# Fitting an antibody to the bacterial toxin YoeB

This site on the bacterial toxin YoeB poses a problem of mixed chemistry. Leucines, isoleucines and tyrosines lie among acidic and basic side chains, so a binder has to cover greasy surface without leaving polar groups stranded. Here the binder is an antibody Fv.

Target sequence: MMEIKELRDDLKLYLKKHNLLKKYNKAKGLFENNPLHPSLNTEILEPKHRLIYSFRIDIQYRAIFLYIDDNEIEIIAITNHYK

Starting antibody: VH: EVQLVESGGGLVQPGGSLRLSCAASGFTLSDSQMNWVRQAPGKGLEWVGEILLVGFFETTHYAESVKGRFTISRDDSKNSLYLQMNSLKTEDTAVYYCARVPVDGPAMDNPDDNKSPWGQGTTVTVSS VL: DIVMTQTPLSLSVTPGQPASISCKSSQSLTLLFGKTILNWVLQKPGQSPQRLIYEASNRDSGVPDRFSGSGSGTDFTLKISRVEAEDVGVYYCMQIMRGLTFGQGTKLEIK

Structure prediction before any mutation:
């Protein structure tokens, strides 16, 4: 089972500001149960050699993450500029 | 030619400070995850810390033994990486390397992509 | 924290004979989309470390084909089919997840 590290305070504020707290918590639950859940559209970002990943929070926003061990990841950014 | 060159090592007393530099050529530091690694005399390799640019964010991560005392930074205009070392201890005595360590190997159409250079190292000695 | 354990820590080999080095990780090194984040590096006497193997089994540019890597998950092996005098040095396995973690090193010597 995958775990998401507790968010940095600036990311919590970002989610609150953009009314994303509930959507993030739902996406977190899906991710921790199955990182490849279809609604998350989990991806590895280019360039792939940096091991930077994302999953969808909603239609506009994605969480950007890195692994910190085999069962734990850290969200490093939340963005609406998905490419 | 992809290359890293460290400098700034020397003899320093415990509690002192020292700043190491790492000049990169043949690639752009801001596109890379960069690491500092050290090796105490007669010992194995020990990771010190990393710096990575992710979108608009620069992120750093440090070994517990140096957290709060060491700071990694870069100067993109000089294509250089720095390690600021404060509150130095005798156990910080080591050769310090900067390194790029990508997951992937060189691309066929661009052999300089994903090369994994290590510098020659610079020696830091912390003693009275 | 990831722990990387190498065996043996020291290896003395007659030239022309094979050598094998084991590396075990406390955690799986296989990430989403099949990325295996295990490298082997060699530090020859008086030199900086240099990469030999990336992603467990791929030789870096210029590495002789007598070197081969294998393994997945938590168990990895580096093999040298015929050791030569130039292969002397310390071999490290290394993970590259968040930060770098090295094994203790395996010192290879010629007998």
């Amino acid at each position: 089972m995958m775990e998401i590290k507790e968010l940095r305070d600036d990311l919590k504020l970002y989610l609150k500001k953009h009314n994303l707290l509930k959507k993030y918590n739902k996406a977190k639950g899906l991710f921790e149960n199955n990182p490849l859940h279809p609604s998350l559209n989990t991806e590895i970002l280019e360039p792939k050699h940096r091991l930077i990943y994302s999953f969808r929070i909603d239609i506009q926003y994605r969480a950007i993450f890195l692994y910190i061990d085999d069962n734990e990841i850290e969200i490093i950014a939340i963005t609406n500029h998905y490419k | 030619e992809v290359q890293l060159v460290e400098s700034g090592g020397g003899l320093v007393q415990p509690g002192g400070s020292l700043r190491l530099s790492c000049a990169a050529s043949g690639f752009t530091l801001s596109d890379s995850q960069m690491n500092w690694v050290r090796q105490a005399p007669g010992k194995g390799l020990e990771w010190v810390g990393e710096i990575l640019l992710v979108g608009f964010f620069e992120t750093t991560h440090y070994a517990e033994s140096v957290k709060g005392r060491f700071t990694i930074s870069r100067d993109d205009s000089k294509n250089s990486l720095y390690l600021q070392m404060n509150s130095l201890k005798t156990e910080d005595t080591a050769v310090y390397y900067c390194a790029r360590v990508p997951v992937d190997g060189p691309a066929m159409d661009n052999p300089d992509d994903n090369k994994s250079p290590w510098g020659q190292g610079t020696t830091v000695t912390v003693s009275s | 924290d990831i722990v990387m354990t190498q065996t043996p820590l020291s290896l003395s080999v007659t030239p022309g004979q094979p050598a094998s080095i084991s590396c075990k990780s406390s955690q799986s090194l296989t990430l989403l989309f099949g990325k295996t984040i295990l490298n082997w590096v060699l530090q020859k006497p008086g030199q900086s470390p240099q990469r030999l193997i990336y992603e467990a089994s791929n030789r870096d540019s210029g590495v002789p084909d007598r070197f081969s890597g294998s393994g997945s998950g938590t168990d990895f092996t580096l093999k040298i089919s015929r050791v030569e005098a130039e292969d002397v040095g310390v071999y490290y396995c290394m993970q590259i997840m968040r930060g770098l973690t090295f094994g203790q090193g395996t010192k290879l010597e010629i007998k």

The structures and outcomes that follow all come from computer predictions of the interface, with nothing measured. Antibody residues carry H: or L: for the heavy or light chain and are numbered sequentially along each, while target residues have no prefix. Each design is compared with the parent sequence, meaning the best one so far.

## 1. What does H:L52W do in CDR-H2?

H:L52 rests against the target's I52 and L66. Replacing it with tryptophan is computed to be unfavorable, and the parent sequence stays. The model cannot place this variant reliably, so the reason is an inference: the broad indole ring may not fit where leucine does.

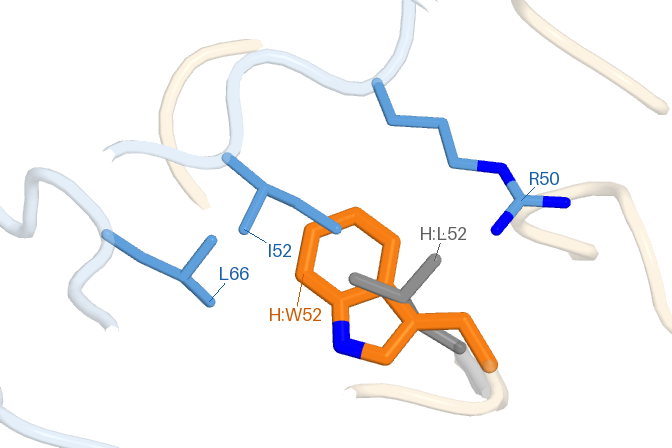
H:L52W beside R50, I52 and L66, with the old side chain in gray, the new one in orange and target residues in blue. Dashes in these pictures mark polar contacts in a single prediction; the text goes by what most predictions agree on, which may be fewer bonds.

## 2. How does H:R100L + L:I37M + L:M97K fare?

H:R100 in CDR-H3 grazes H49, L:I37 in CDR-L1 touches L51, and L:M97 in CDR-L3 lies against Y67 and D69. The combination is a large predicted loss, with no dependable bound structure. Lysine might look like a partner for D69, but it also puts a charge where methionine meets an aromatic ring. Any of the three mutations could be responsible.

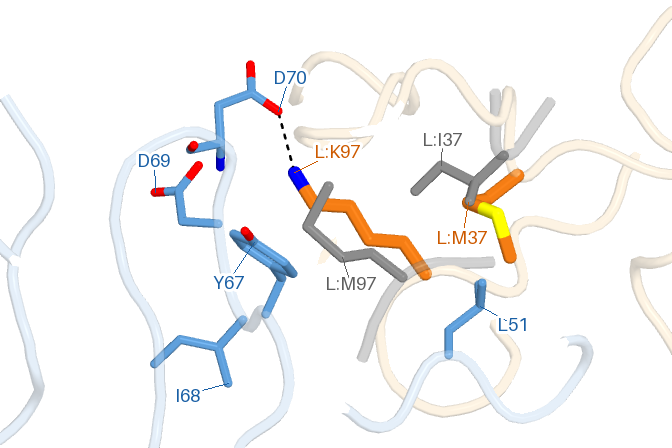
L:M97K and L:I37M with target residues L51, Y67, D69 and D70.

## 3. What happens with L:L31P + L:L32I + L:I96V?

L:L31 contacts L51 and Y67, and L:I96 brushes L51. L:L32 nestles among P35, L36, Y53 and Y67, its backbone hydrogen bonding to both tyrosines. By the model, this design is far less likely to bind. Its placement is uncertain, but proline restricts the backbone and isoleucine branches close to it, so together they may distort CDR-L1.

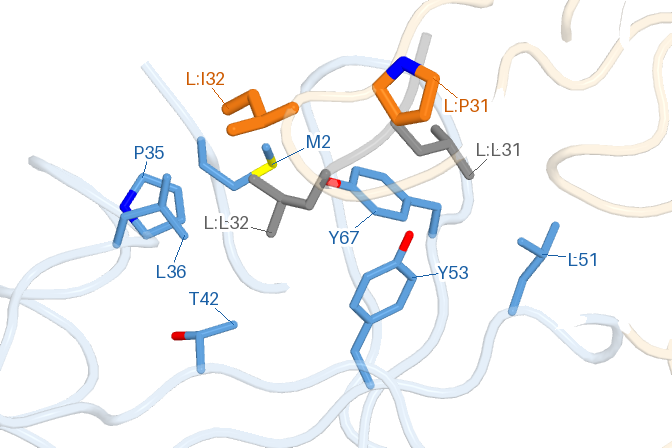
L:L32I and L:L31P overlaid on the parent's pose, near P35, L36, L51, Y53 and Y67.

## 4. What comes of H:F56E + H:D104G?

H:F56 in CDR-H2 has no consistent target contact, while H:D104 in CDR-H3 leans on H49. The pair brings a large predicted gain and becomes the parent sequence.

H:E56 also lacks a steady partner, and H:G104 only skims H49. Elsewhere, H:D113 meets H49 and L:M97 reaches D70, while L:R98 leaves L66. These shifts do not readily explain so large an effect. Glycine may let the loop relax, or glutamate may suit an exposed position better than phenylalanine.

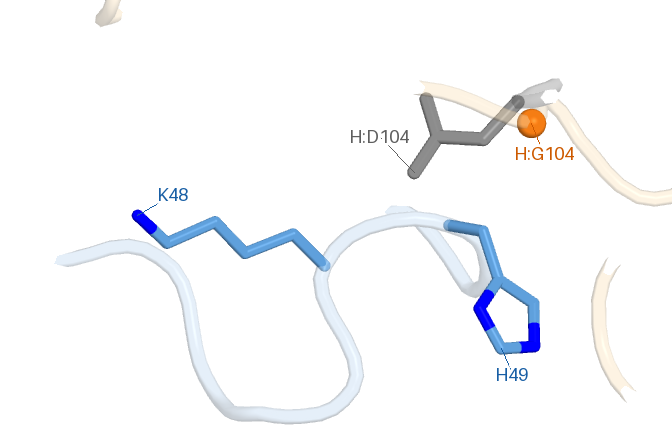
H:D104G next to the target's K48 and H49.

## 5. Where does H:V103S + L:K35H + L:T36I lead?

H:V103 touches H49 and L51 and shares a backbone hydrogen bond with H49. L:K35 spans I44 and L51, and L:T36 has no regular contact. Changing all three is predicted to be harmful.

Serine keeps the backbone bond and L51 but stops packing against H49. Histidine holds only I44, which L:F33 no longer touches. Thinner coverage of I44 and L51 by CDR-L1 is a plausible cause.

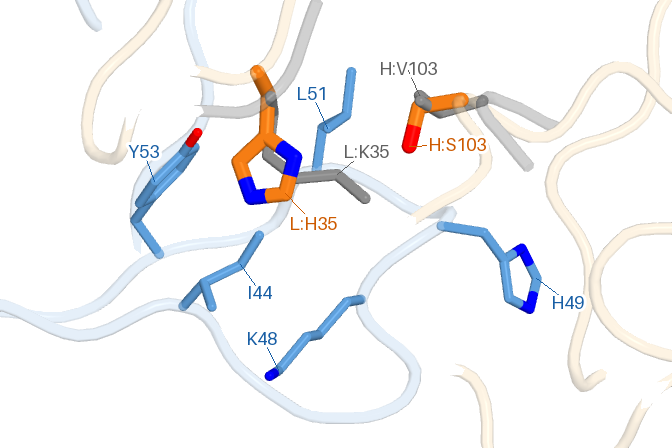
L:K35H and H:V103S among target residues I44, H49, L51 and Y53.

## 6. How does H:G104N + L:M97S compare?

H:G104 sits at the edge of H49, and L:M97 stretches along Y67, I68, D69 and D70. This design is computed to be unfavorable.

Asparagine makes only glancing contact with H49 and L51. Serine trades methionine's packing for a hydrogen bond to the I68 backbone. Although L:I2, L:L32 and L:R98 pick up contacts, these may not make up for the long side chain. Losing glycine's flexibility could also contribute.

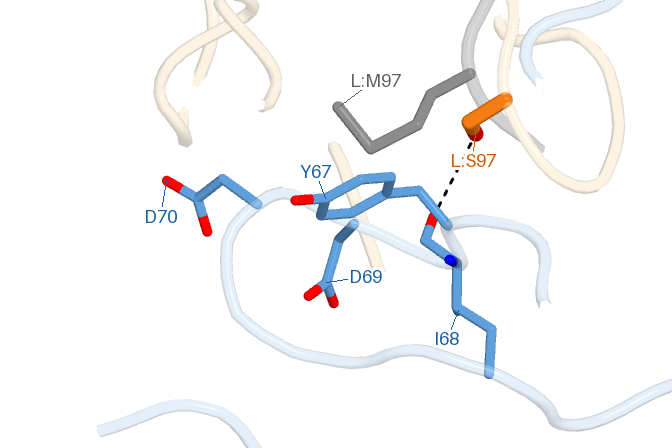
L:M97S alongside the target's Y67, I68, D69 and D70.

## 7. What does L:S28R + L:L31Y do in CDR-L1?

The backbone of L:S28 hydrogen bonds to D70, and L:L31 sits against L51 and Y67. The result is a large predicted loss, and the model settles on no clear arrangement. Tyrosine may crowd the leucine's space, or arginine may disturb the loop despite having a charge that complements D70.

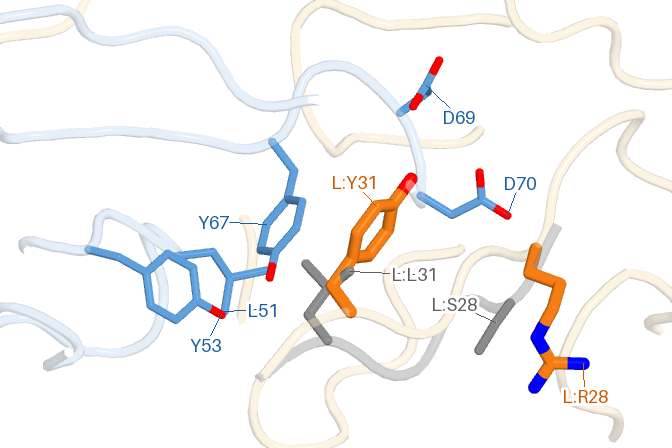
L:L31Y and L:S28R with target residues L51, Y53, Y67, D69 and D70.

## 8. What follows from H:S32Y + H:P102L + L:I37A?

H:S32 in CDR-H1 has no steady partner, H:P102 contacts H49, and L:I37 contacts L51. Together the mutations are predicted to be helpful, and all three carry forward.

H:Y32 and H:L102 both lie against R50, with the leucine also keeping H49, while L:A37 scarcely reaches L51. R50 switches its hydrogen bond from the backbone of H:L53 to that of H:D31, and H:V54 moves from I52 and I76 to I64 and A77. Arginine offers a hydrocarbon stalk and a flat head to pack against, so enclosing it may explain the gain.

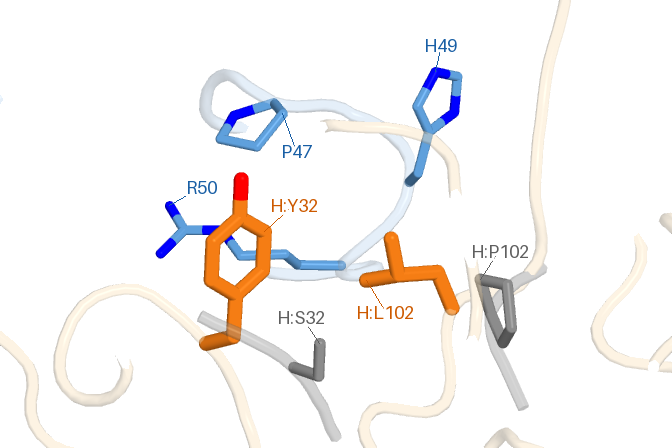
H:P102L and H:S32Y around the target's P47, H49 and R50.

## 9. How does H:F57Y + L:S28Y + L:A37F turn out?

H:F57 is surrounded by D10, L11, Y14, A77 and I78. L:S28 touches D70 and bonds to it through the backbone, and L:A37 is just within reach of L51. These aromatic replacements are computed to be strongly unfavorable. With no trustworthy structure, crowding is only a guess, whether from the added hydroxyl or from the two new light-chain rings.

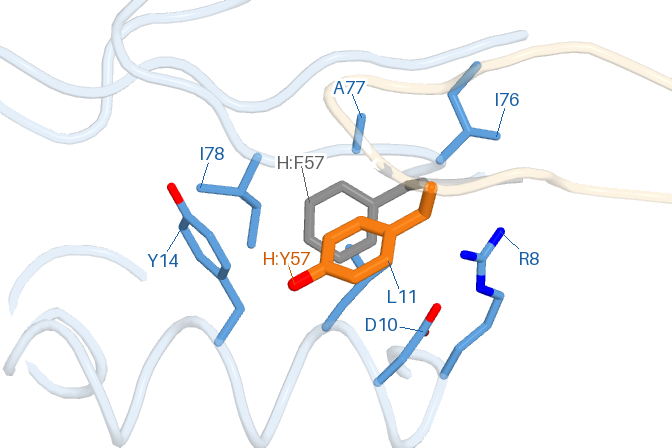
H:F57Y overlaid on the parent's pose, among D10, L11, Y14, A77 and I78.

## 10. What is the effect of H:Y32S + H:V54F?

H:Y32 covers R50, while H:V54 touches I64 and A77. The exchange is predicted to be harmless but no improvement, so the parent sequence stays.

Serine gives up R50, and phenylalanine spreads across L45, I52, I64, I76 and Y82. Among other shifts, H:L52 gains L66, while H:F57 loses D10 and L11 and H:E56 loses Y14. The added hydrophobic contact may roughly cancel these losses.

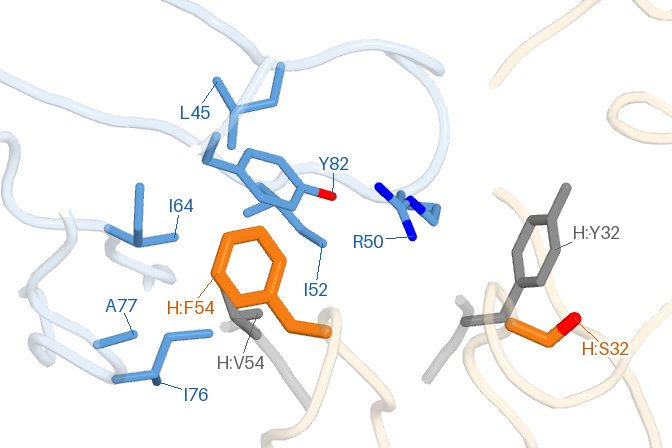
H:V54F and H:Y32S with target residues L45, R50, I52, I64, I76 and Y82.

## 11. What about H:T59M + L:L32Y + L:A37Y?

H:T59 hydrogen bonds to R8 and touches I76. L:L32 meets L36 and Y53, with backbone bonds to Y53 and Y67, and L:A37 grazes L51. The model finds this design much less likely to bind and gives it no reliable position. Methionine lacks threonine's hydroxyl, and the two tyrosines may be too bulky for CDR-L1 to seat itself.

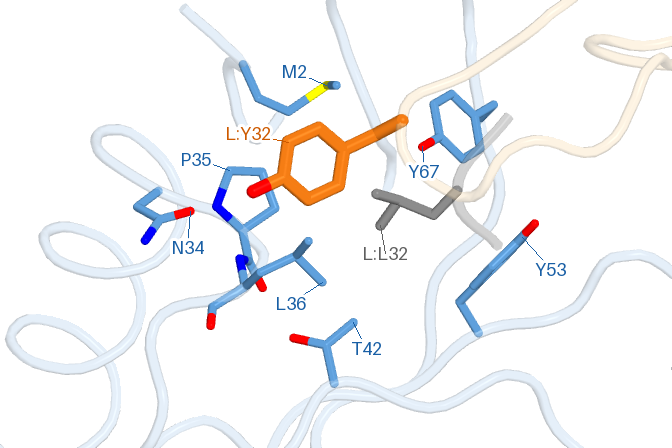
L:L32Y overlaid on the parent's pose, near P35, L36, T42, Y53 and Y67.

## 12. How does H:V103I + L:L32H + L:K35E play out?

H:V103 contacts H49 and L51, L:L32 sits by L36 and the tyrosines Y53 and Y67, and L:K35 lies across I44 and L51. The set is predicted to be very harmful, and its contacts cannot be read with confidence. Histidine and glutamate may be poor substitutes for hydrocarbon packing on this patch, though the larger isoleucine could also interfere.

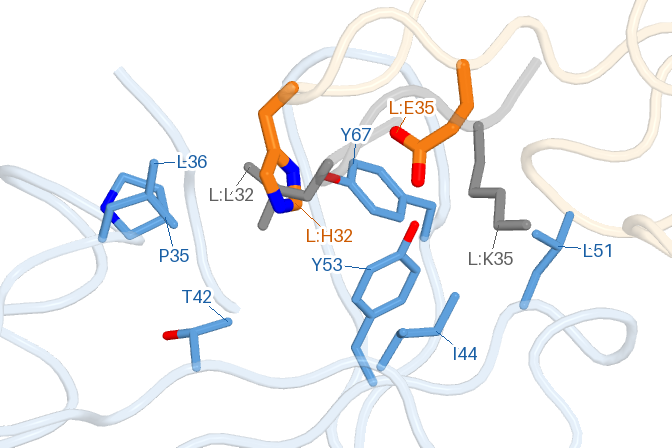
L:L32H and L:K35E overlaid on the parent's pose, beside L36, I44, L51, Y53 and Y67.

## 13. What does H:V103S do alone?

The valine presses on H49 and L51 and pairs its backbone with that of H49. Serine here is computed to be favorable and joins the parent sequence.

It keeps those contacts and adds a hydrogen bond to the H49 backbone, while L:I96 settles against L51. The hydroxyl probably satisfies a polar group that valine cannot. This suggests that the light-chain mutations cause the loss in design 5, although the parent sequence differs there.

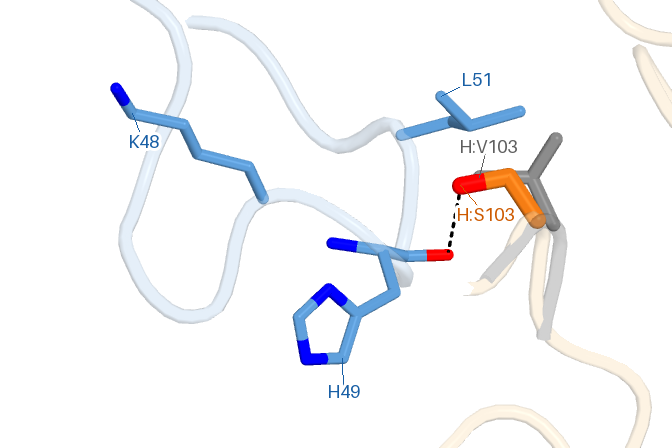
H:V103S beside the target's K48, H49 and L51.

## 14. What results from H:F57R + L:S28T?

H:F57 fills the space among D10, L11, Y14, A77 and I78, and L:S28 engages D70. A large predicted loss follows.

Threonine preserves the D70 contacts, so suspicion falls on arginine. It forms a salt bridge with D10 but approaches the positive R8 and gives up Y14 and I78. H:Y32, H:L52 and H:E56 lose contacts too. The salt bridge apparently cannot pay for the repulsion and the missing aromatic packing.

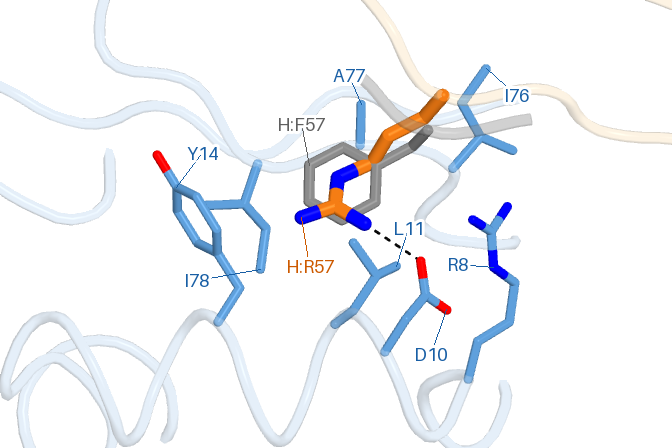
H:F57R among target residues R8, D10, L11, Y14, A77 and I78.

## 15. How does H:Q33K + L:Q27V fare?

H:Q33 lightly touches L66. L:Q27 lies against D69 and D70 and hydrogen bonds to the D70 backbone. Predicted binding is about unchanged, and the parent sequence is kept.

Lysine finds no steady partner, valine retains only packing with D70, and H:L52 gains L66. The glutamine's hydrogen bond may be worth little, or its loss may be offset.

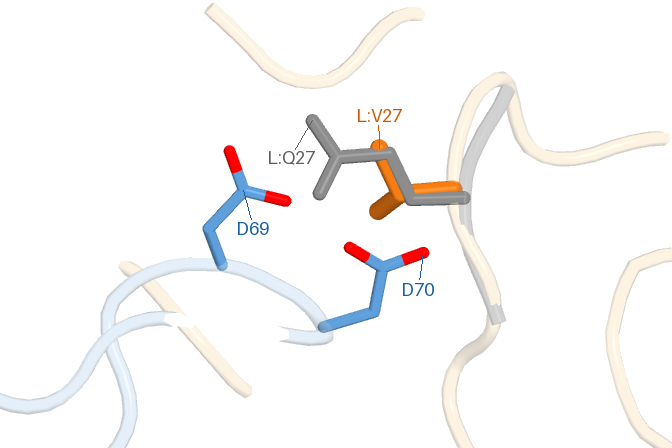
L:Q27V next to the target's D69 and D70.

## What YoeB wants from a binder

The best overall is design 13, which carries H:S32Y + H:F56E + H:P102L + H:V103S + H:D104G + L:I37A. It is a large predicted gain over the start, with a confidently modelled interface.

Final antibody: VH: EVQLVESGGGLVQPGGSLRLSCAASGFTLSDYQMNWVRQAPGKGLEWVGEILLVGEFETTHYAESVKGRFTISRDDSKNSLYLQMNSLKTEDTAVYYCARVLSGGPAMDNPDDNKSPWGQGTTVTVSS VL: DIVMTQTPLSLSVTPGQPASISCKSSQSLTLLFGKTALNWVLQKPGQSPQRLIYEASNRDSGVPDRFSGSGSGTDFTLKISRVEAEDVGVYYCMQIMRGLTFGQGTKLEIK

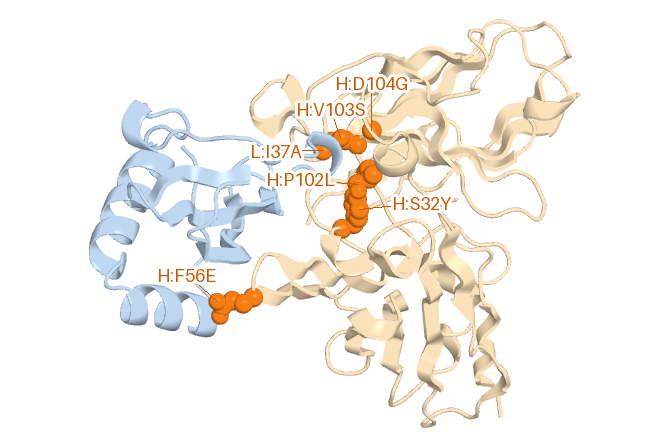
The final complex, with the target in pale blue, the antibody in pale orange and side chains that differ from the start as orange spheres.

Around the target's H49, R50 and L51, the predictions favor packing from H:Y32 and H:L102, a small hydrogen-bonding side chain at H:S103, and H:G104 alongside. Only the serine's benefit is isolated. The glycine shares its credit with H:E56, which ends up against Y14.

In CDR-H2, they favor leucine over tryptophan at H:L52 and an uncharged ring at H:F57, with H:T59 bonding to R8. On the light chain, L:L31, L:L32, L:F33 and the long L:K35 cover the patch formed by L36, I44, L51, Y53 and Y67. L:M97 lies along Y67 and D69, and backbone bonds tie CDR-L1 to Y53, Y67 and D70.

The model disfavors designs that put proline or extra bulk into this closely fitted loop, or positive charge at H:F57 or L:M97, though all of that evidence comes from combined mutations. H:V54 and L:Q27 appear more tolerant. Overall, the predictions favor keeping the hydrophobic contacts snug and adding polar groups where they find a partner without sacrificing that packing.